# Mutating an antibody Fv against a Ligilactobacillus ArsR-type protein

The antibody Fv covered a mixed surface on its target, an HTH arsR-type domain-containing protein from Ligilactobacillus. One part was a charged patch around the start of a helix, with two aspartates, a lysine and a nearby histidine. The other was a largely nonpolar loop and the helix that followed it.

Target sequence: MMTVGSGLSSRQSKILNDFENELDVLTALADDKRQHLITLLCEHSREGLTVSEITRMMPITQPAVSHHLKILRKAGLVTYDKRGLESIYRLTLREPFERLEKNIHAMSVWIN

Starting design: VH: EVTLKESGPALVKPTQTLTLTCTFSGFSLSTSGMGVGWIRQPPGKALEWLANIYGIGGKRYNPSLKNRLTISKDTSKNQVVLTMTNMDPVDTATYYCARLWWGFFAVWGQGTMVTVSS VL: DIQMTQSPSSLSASVGDRVTITCLASEDDYLELAWYQQKPGKAPKLLIYAASNRESGVPSRFSGSGSGTDYTLTISSLQPEDFATYYCQQQLRSPLTFGGGTKVEIK

Co-folded model of the target and the binder:
């Protein structure tokens, strides 16, 4: 049994503190409808999609589409731009995935 | 014209692994949102969801059974296979496969009764 | 996980009666609710999806309604062939969960 040194370093504390943000990303990805939604947005990456357009392409309820988009947006996986009264959704996977990759690596090296 | 049929053993001994095959026709797993799910029903009891697989590869398992279940597909044969390890008498149930369409089960197979006993 | 509480667990009614079955979700289900009918010895049959949409071939006496956490299945005029057990199922996210069932007996 290896004894961990004195308390958490500033680096270890930051890694663990950032873990909650990565839990949001993992939670957002752990759903089959949200995975399908990501695929749909990837297919339309140039123009993006509105909630109404998504609802026509995924025959689930419009309140459910909005709910899933909120979860993805809170995790930083999608963003939207306003066009009049509509919000046009697009993927923003790069930054969250790079953060997740770094955090997973740091956890395996510094805490394992 | 959409049909699903479950096949596998009617009797399994405790600790053995159950393998069930769902053979379907009249739809393609390549259609977005299309999949196959497995549901079981112990005699006289409620329905319990086991697992889903979508044509695009997404898999989901009932977390209370996750370490015992594996779901896979063979699209060339229009088949989905469910494997359940370490069977116990409490797993005695009718097992159904059903066409999954965006979270609900539109068409069901007629089911296969699996009895787990010595 | 979303738990589905179905009530009543059983009921008896006469032909022609209006029957109402309730399904309570443990959290907002966003209308992602299905209803199934299961006759003895048979596989379940989809009646209603997305809370209120009747599946093709389902008689118009079956209707679904509700929102948020509270959903209902109504049979406006019960027929002899409606003797069955009815299940609700949330379709919002995995794990997909069913209600405990409501057995409808005709007397």
């Amino acid at each position: 049994m290896m004894t961990v040194g004195s308390g958490l370093s500033s680096r270890q504390s930051k890694i663990l503190n950032d873990f909650e943000n990565e839990l949001d990303v993992l939670t957002a990805l752990a759903d089959d409808k949200r995975q399908h939604l990501i695929t749909l947005l990837c297919e339309h990456s140039r123009e993006g999609l509105t909630v109404s357009e998504i609802t026509r392409m995924m025959p689930i309820t419009q309140p459910a589409v909005s709910h899933h988009l909120k979860i993805l947006r809170k995790a930083g996986l999608v963003t939207y731009d306003k066009r009049g009264l509509e919000s046009i959704y697009r993927l923003t996977l790069r930054e969250p995935f790079e953060r997740l990759e770094k955090n997973i690596h740091a956890m395996s090296v510094w805490i394992n | 014209e959409v049909t699903l049929k479950e096949s596998g053993p009617a009797l399994v001994k405790p600790t053995q692994t159950l393998t069930l095959t769902c053979t379907f026709s009249g739809f393609s797993l390549s259609t977005s949102g299309m999949g196959v799910g497995w549901i079981r029903q112990p005699p006289g009891k409620a329905l319990e969801w086991l697992a889903n697989i979508y044509g695009i590869g997404g898999k989901r398992y009932n977390p209370s059974l996750k370490n015992r279940l594996t779901i896979s597909k063979d699209t060339s044969k229009n088949q989905v296979v469910l494997t359940m390890t370490n069977m116990d008498p409490v797993d005695t149930a009718t097992y159904y496969c059903a066409r999954l369409w965006w979270g609900f089960f539109a068409v069901w197979g007629q089911g296969t009764m699996v009895t787990v006993s010595s | 996980d979303i738990q589905m509480t179905q009530s009543p667990s059983s009921l008896s009614a006469s032909v022609g009666d209006r029957v109402t079955i309730t399904c309570l979700a443990s959290e907002d289900d966003y209308l992602e609710l299905a209803w199934y009918q299961q006759k003895p010895g048979k596989a379940p049959k989809l009646l209603i999806y997305a809370a209120s949409n009747r599946e093709s071939g389902v008689p118009s006496r079956f209707s679904g309604s509700g929102s948020g956490t509270d959903y209902t299945l109504t049979i406006s005029s019960l027929q002899p062939e409606d003797f069955a057990t009815y299940y609700c199922q949330q379709q919002l996210r995995s794990p997909l969960t069913f209600g405990g069932g409501t057995k409808v007996e005709i007397k």

All structures and outcomes were computed, and none was confirmed by experiment. Residues were numbered sequentially along each chain, not by an antibody scheme. Each step mutated the running best and was compared with it.

## The light-chain loops and the charged patch

Step 1 combined light-chain E32Q and S94N. In CDR-L1, E32 had formed a salt bridge with target K33, rested against target I60 and A64, and hydrogen-bonded to the backbone and side chain of target T61. In CDR-L3, S94 had only grazed target D31 and D32. With these mutations, the binder likely ranked below the starting design, which was kept. The variant could not be placed reliably on the target. A neutral amide may have been a poorer polar partner than the carboxylate, but S94N could also have been responsible.

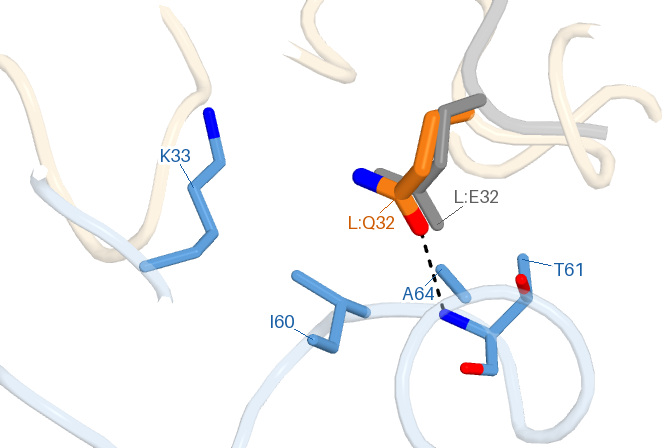
Light-chain E32Q, with the old side chain in gray, the new one in orange and target K33, I60, T61 and A64 in blue. Here and below, any dashes link polar atoms that lie close in one sampled model; some don't hold up in repeat predictions, and the text doesn't count them.

Step 2 paired heavy-chain R60N with light-chain E32S. R60, in CDR-H2, had lain against target D31 and D32, while the glutamate had linked target K33 and T61. When the pair was modeled, the complex was stabilized, and the variant became the running best. Heavy-chain N60 hydrogen-bonded to target D32, whereas light-chain S32 scarcely reached target T61 and A64. The compact amide may have suited the aspartate better than the long arginine, although this step alone could not separate the two mutations.

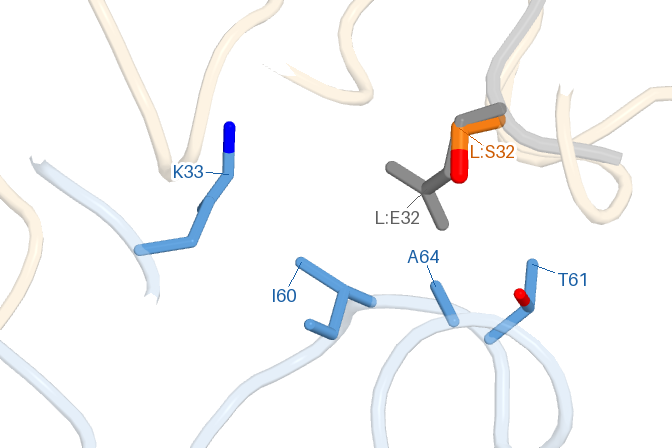
Light-chain E32S beside target K33, I60, T61 and A64.

Step 3 introduced light-chain D29I in CDR-L1 and R54L in CDR-L2. Neither original residue had been in consistent contact with the target. Carrying both mutations, the binder was predicted to bind better than the running best, and both were carried forward. The new nonpolar side chains made no lasting contact either, so the contacts did not explain the gain.

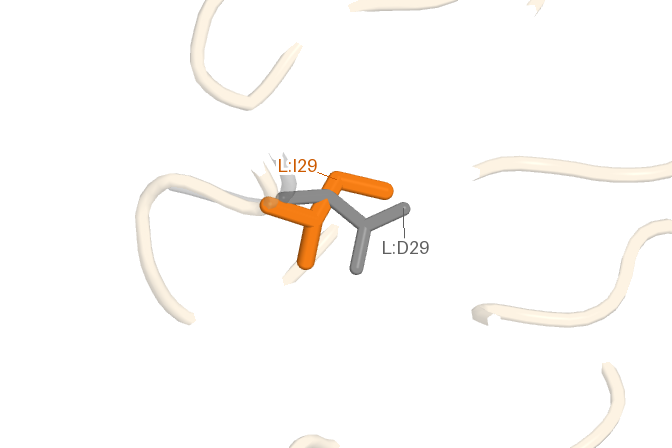
Light-chain D29I, with no target residue near enough to be drawn.

## CDR-H3 and CDR-L3

Step 4 made heavy-chain W102V and light-chain L92I. W102, in CDR-H3, had nestled against target H36, M58, P59 and I60. L92, in CDR-L3, had touched target H67 and hydrogen-bonded through its backbone to target K33. If these mutations were made, the binder was expected to bind far worse, so they were set aside. No dependable binding geometry emerged. Valine probably could not span the surface covered by the indole, though the branching of isoleucine near the backbone may also have mattered.

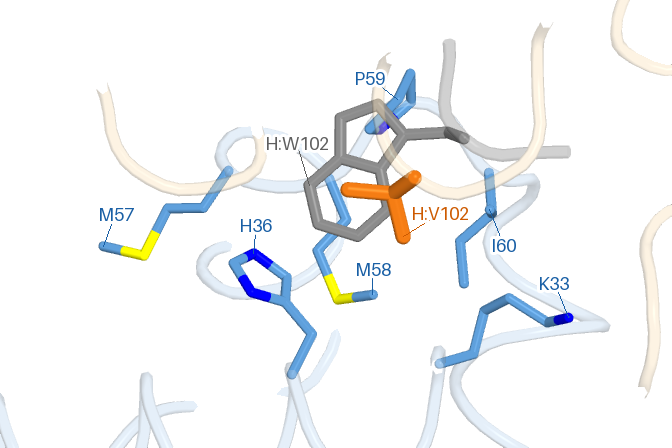
Heavy-chain W102V among target K33, H36, M57, M58, P59 and I60.

Step 5 changed the same residues, with the same prior contacts, through heavy-chain W102P and light-chain L92E. The computed interface was much poorer than that of the running best, which stood. The new contacts were uncertain. Proline removed the aromatic surface and may have bent CDR-H3, while glutamate put a charge where leucine had met target H67. Either could have accounted for the loss.

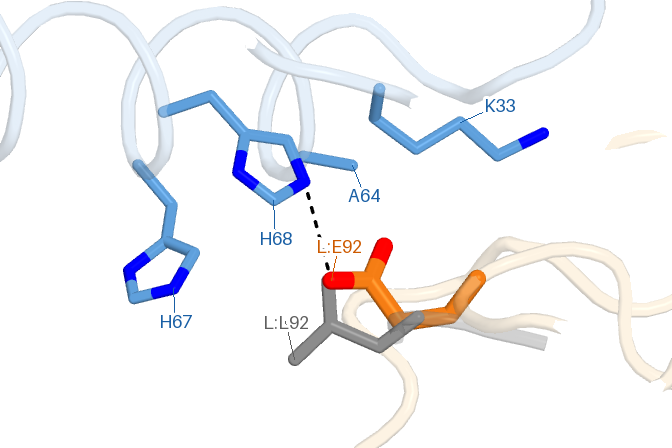
Light-chain L92E near target K33, A64, H67 and H68.

Step 6 made the single mutation heavy-chain G103Y, at a CDR-H3 glycine that had just brushed target K33. With G103Y, the binder likely ranked below the running best, and glycine was retained. The tyrosine lay against target D32 and K33, hydrogen-bonding to the former and to the backbone of the latter. Heavy-chain N60 also gained packing against target D32. However, heavy-chain Y54 lost its hydrogen bond and packing with that aspartate and met target H36 instead, and heavy-chain W102 lost target I60. The added ring apparently cost its neighbors more than it contributed.

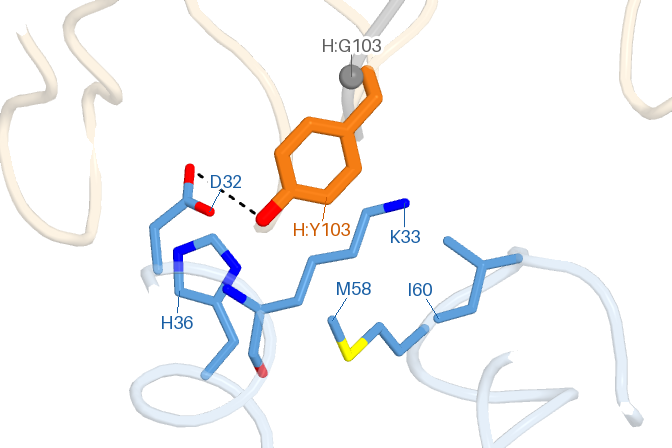
Heavy-chain G103Y with target D32, K33, H36, M58 and I60.

## Contacts around the target loop and the aspartates

Step 7 combined heavy-chain W101Y with light-chain Y30Q. W101, in CDR-H3, had rested on target P59. Y30, in CDR-L1, had lain along target P63, A64 and H67, with a hydrogen bond to that histidine and another from its backbone to target T61. When these mutations were modeled, the complex was strongly destabilized, and neither was kept. The binder had no well-defined placement. Aromatic rings often pack well against proline, so shrinking one and removing the other may have weakened both contacts.

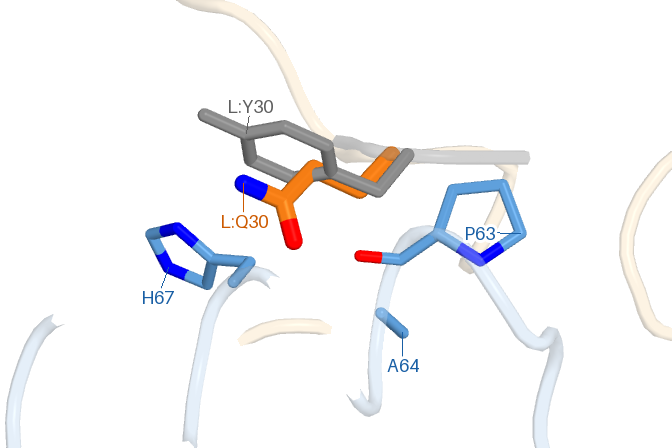
Light-chain Y30Q, laid onto the earlier design's pose, with target P63, A64 and H67.

Step 8 made heavy-chain N60K alone, replacing the asparagine that had hydrogen-bonded to target D32. Carrying N60K, the binder was predicted to bind much worse than the running best, so asparagine stayed. The lysine made only glancing contact with target A30, D31 and D32, and the hydrogen bond was gone. Like the original arginine, it formed no salt bridge despite the acidic neighbors. Side-chain length and hydrogen-bond geometry therefore seemed to matter more here than opposite charge.

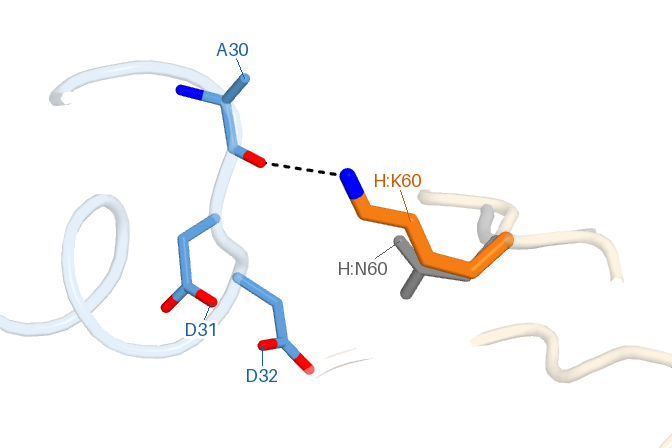
Heavy-chain N60K beside target A30, D31 and D32.

## The light-chain contacts with target H67 and nearby loops

Step 9 made light-chain L92Y and R93N. L92 had contacted target H67 and K33, while R93 had only skimmed target D31 and K33. With both changes, the binder was expected to bind far worse, and the running best was unchanged. The modeled complex was too uncertain to assign contacts. Tyrosine may have been too bulky for the leucine site, or the loss of a positive charge near target D31 may have hurt.

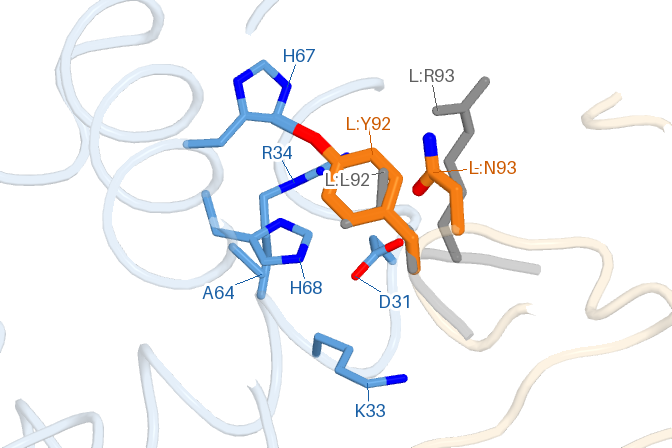
Light-chain L92Y and R93N with target D31, K33, R34, A64, H67 and H68.

Step 10 paired heavy-chain G33A with light-chain L92I. G33, in CDR-H1, had made marginal contact with target H36, and the leucine had sat against target H67. The predicted interface was far weaker than that of the running best, and the pair was dropped. No reliable arrangement was obtained. Sharing L92I with step 4 cast suspicion on the isoleucine, but alanine could also have strained a loop that relied on glycine's flexibility.

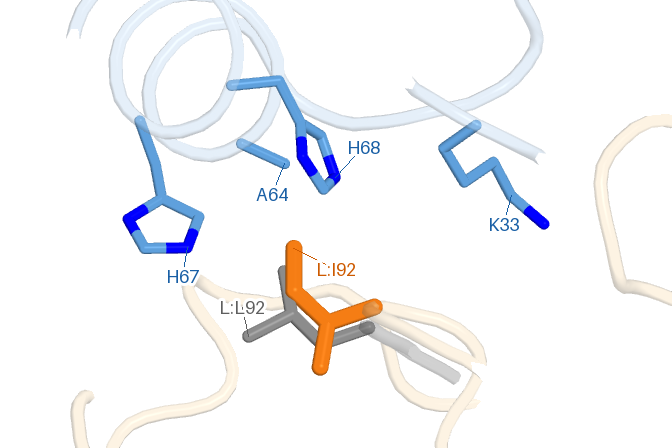
Light-chain L92I near target K33, A64, H67 and H68.

Step 11 combined light-chain L92I with heavy-chain G103A, altering the leucine at target H67 and the glycine at the edge of target K33. With these mutations, the binder likely ranked far below the running best, which was again retained. Its contacts could not be established. L92I had now accompanied large losses with three different partners, suggesting that branching near the backbone disturbed the hydrogen bond to target K33. It had not been tested alone, however, and step 6 had also favored glycine at heavy-chain position 103.

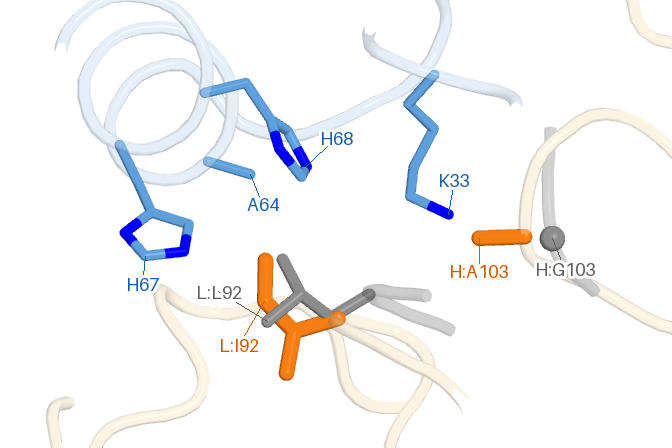
Light-chain L92I and heavy-chain G103A with target K33, A64, H67 and H68.

Step 12 made heavy-chain Y54F and light-chain Y30L. Y54, in CDR-H2, had leaned on and hydrogen-bonded to target D32, and Y30 had covered target P63, A64 and H67. When the two were modeled together, the complex was greatly destabilized, and both tyrosines were kept. The binding mode was unresolved. Each mutation removed a hydroxyl, and Y30L also removed a ring, so lost hydrogen bonds and poorer packing were both plausible causes.

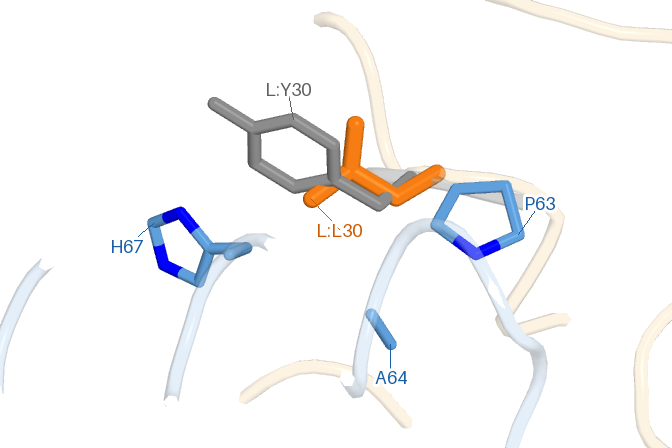
Light-chain Y30L beside target P63, A64 and H67.

Step 13 introduced heavy-chain Y54W and light-chain L92H, replacing the tyrosine at target D32 and the leucine at target K33 and H67. Carrying these, the binder was predicted to bind far worse than the running best, and neither was adopted. No trustworthy contacts could be read. Tryptophan may have been unable to reproduce the tyrosine's hydrogen bond, and a polar imidazole may have fitted the leucine site poorly.

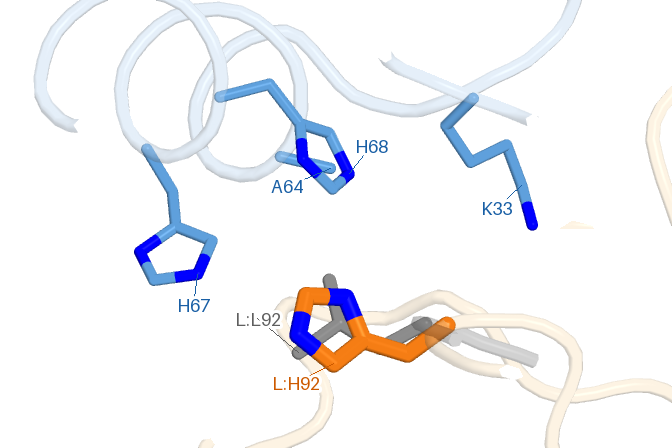
Light-chain L92H near target K33, A64, H67 and H68.

## CDR-L1 around target T61

Step 14 made light-chain Y30L alone, at the tyrosine that had engaged target T61, P63, A64 and H67. If this mutation was made, the binder was expected to bind much worse, so the running best remained. The variant again lacked a clear position on the target. Y30L was thus sufficient for a large loss, leaving the effect of heavy-chain Y54F in step 12 unknown. Neither leucine nor the earlier glutamine offered a flat ring tipped with a hydroxyl, which was probably what this helix surface favored.

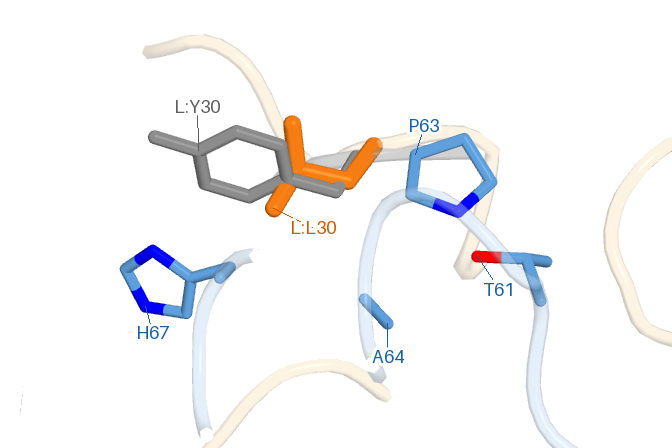
Light-chain Y30L with target T61, P63, A64 and H67.

Step 15 made light-chain S32E, returning the starting glutamate to a site where serine had scarcely reached target T61 and A64. The computed interface was likely better than that of the running best, and the mutation was kept. The glutamate lay against target I60, T61 and A64 and hydrogen-bonded to the threonine's backbone and side chain, while light-chain L92 lost its packing against target H67. The salt bridge to target K33 did not reappear, so reach and hydrogen bonding probably explained the gain. This also suggested that heavy-chain R60N had driven the improvement in step 2.

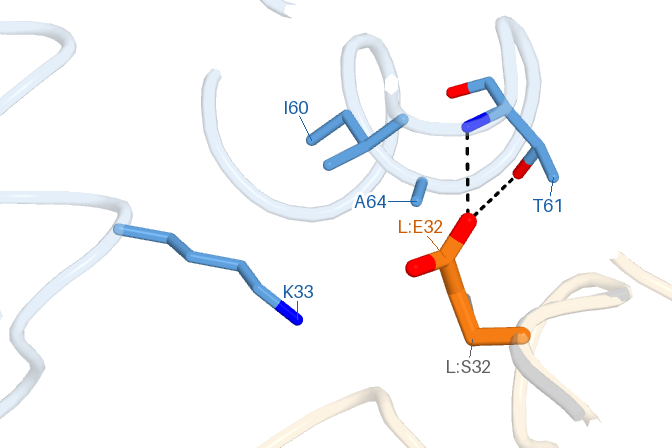
Light-chain S32E beside target K33, I60, T61 and A64.

## The whole interface

The best design overall came from step 15: VH: EVTLKESGPALVKPTQTLTLTCTFSGFSLSTSGMGVGWIRQPPGKALEWLANIYGIGGKNYNPSLKNRLTISKDTSKNQVVLTMTNMDPVDTATYYCARLWWGFFAVWGQGTMVTVSS VL: DIQMTQSPSSLSASVGDRVTITCLASEDIYLELAWYQQKPGKAPKLLIYAASNLESGVPSRFSGSGSGTDYTLTISSLQPEDFATYYCQQQLRSPLTFGGGTKVEIK

It differed from the start by heavy-chain R60N and light-chain D29I and R54L. It was predicted to bind far better than the starting design, and its interface was modeled with moderate confidence.

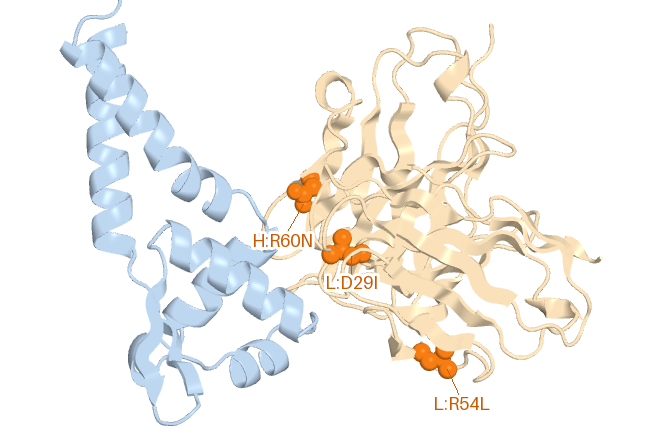
The whole final complex, with the target in pale blue, the binder in pale orange and the side chains that differ from the start as orange spheres.

At the charged patch, the predictions favored neutral hydrogen-bond partners for target D32, namely heavy-chain Y54 and N60, while the backbones of light-chain Q91 and L92 engaged target K33. Over the nonpolar loop they favored broad aromatics, with heavy-chain W101 on target P59 and W102 spanning target K33, H36 and M58 to I60, although neither was varied alone. From target T61 to H67 they favored tyrosine at light-chain position 30 and glutamate at 32, with light-chain L31 adding packing.

The clearest changes to avoid were lysine at heavy-chain position 60, leucine at light-chain position 30 and a bulky ring in place of heavy-chain G103. Every variant that replaced light-chain L92 also ranked far lower, though always with a second mutation present. Overall, the predictions favored intact aromatic contacts and well-placed hydrogen bonds over added bulk or simple charge matching.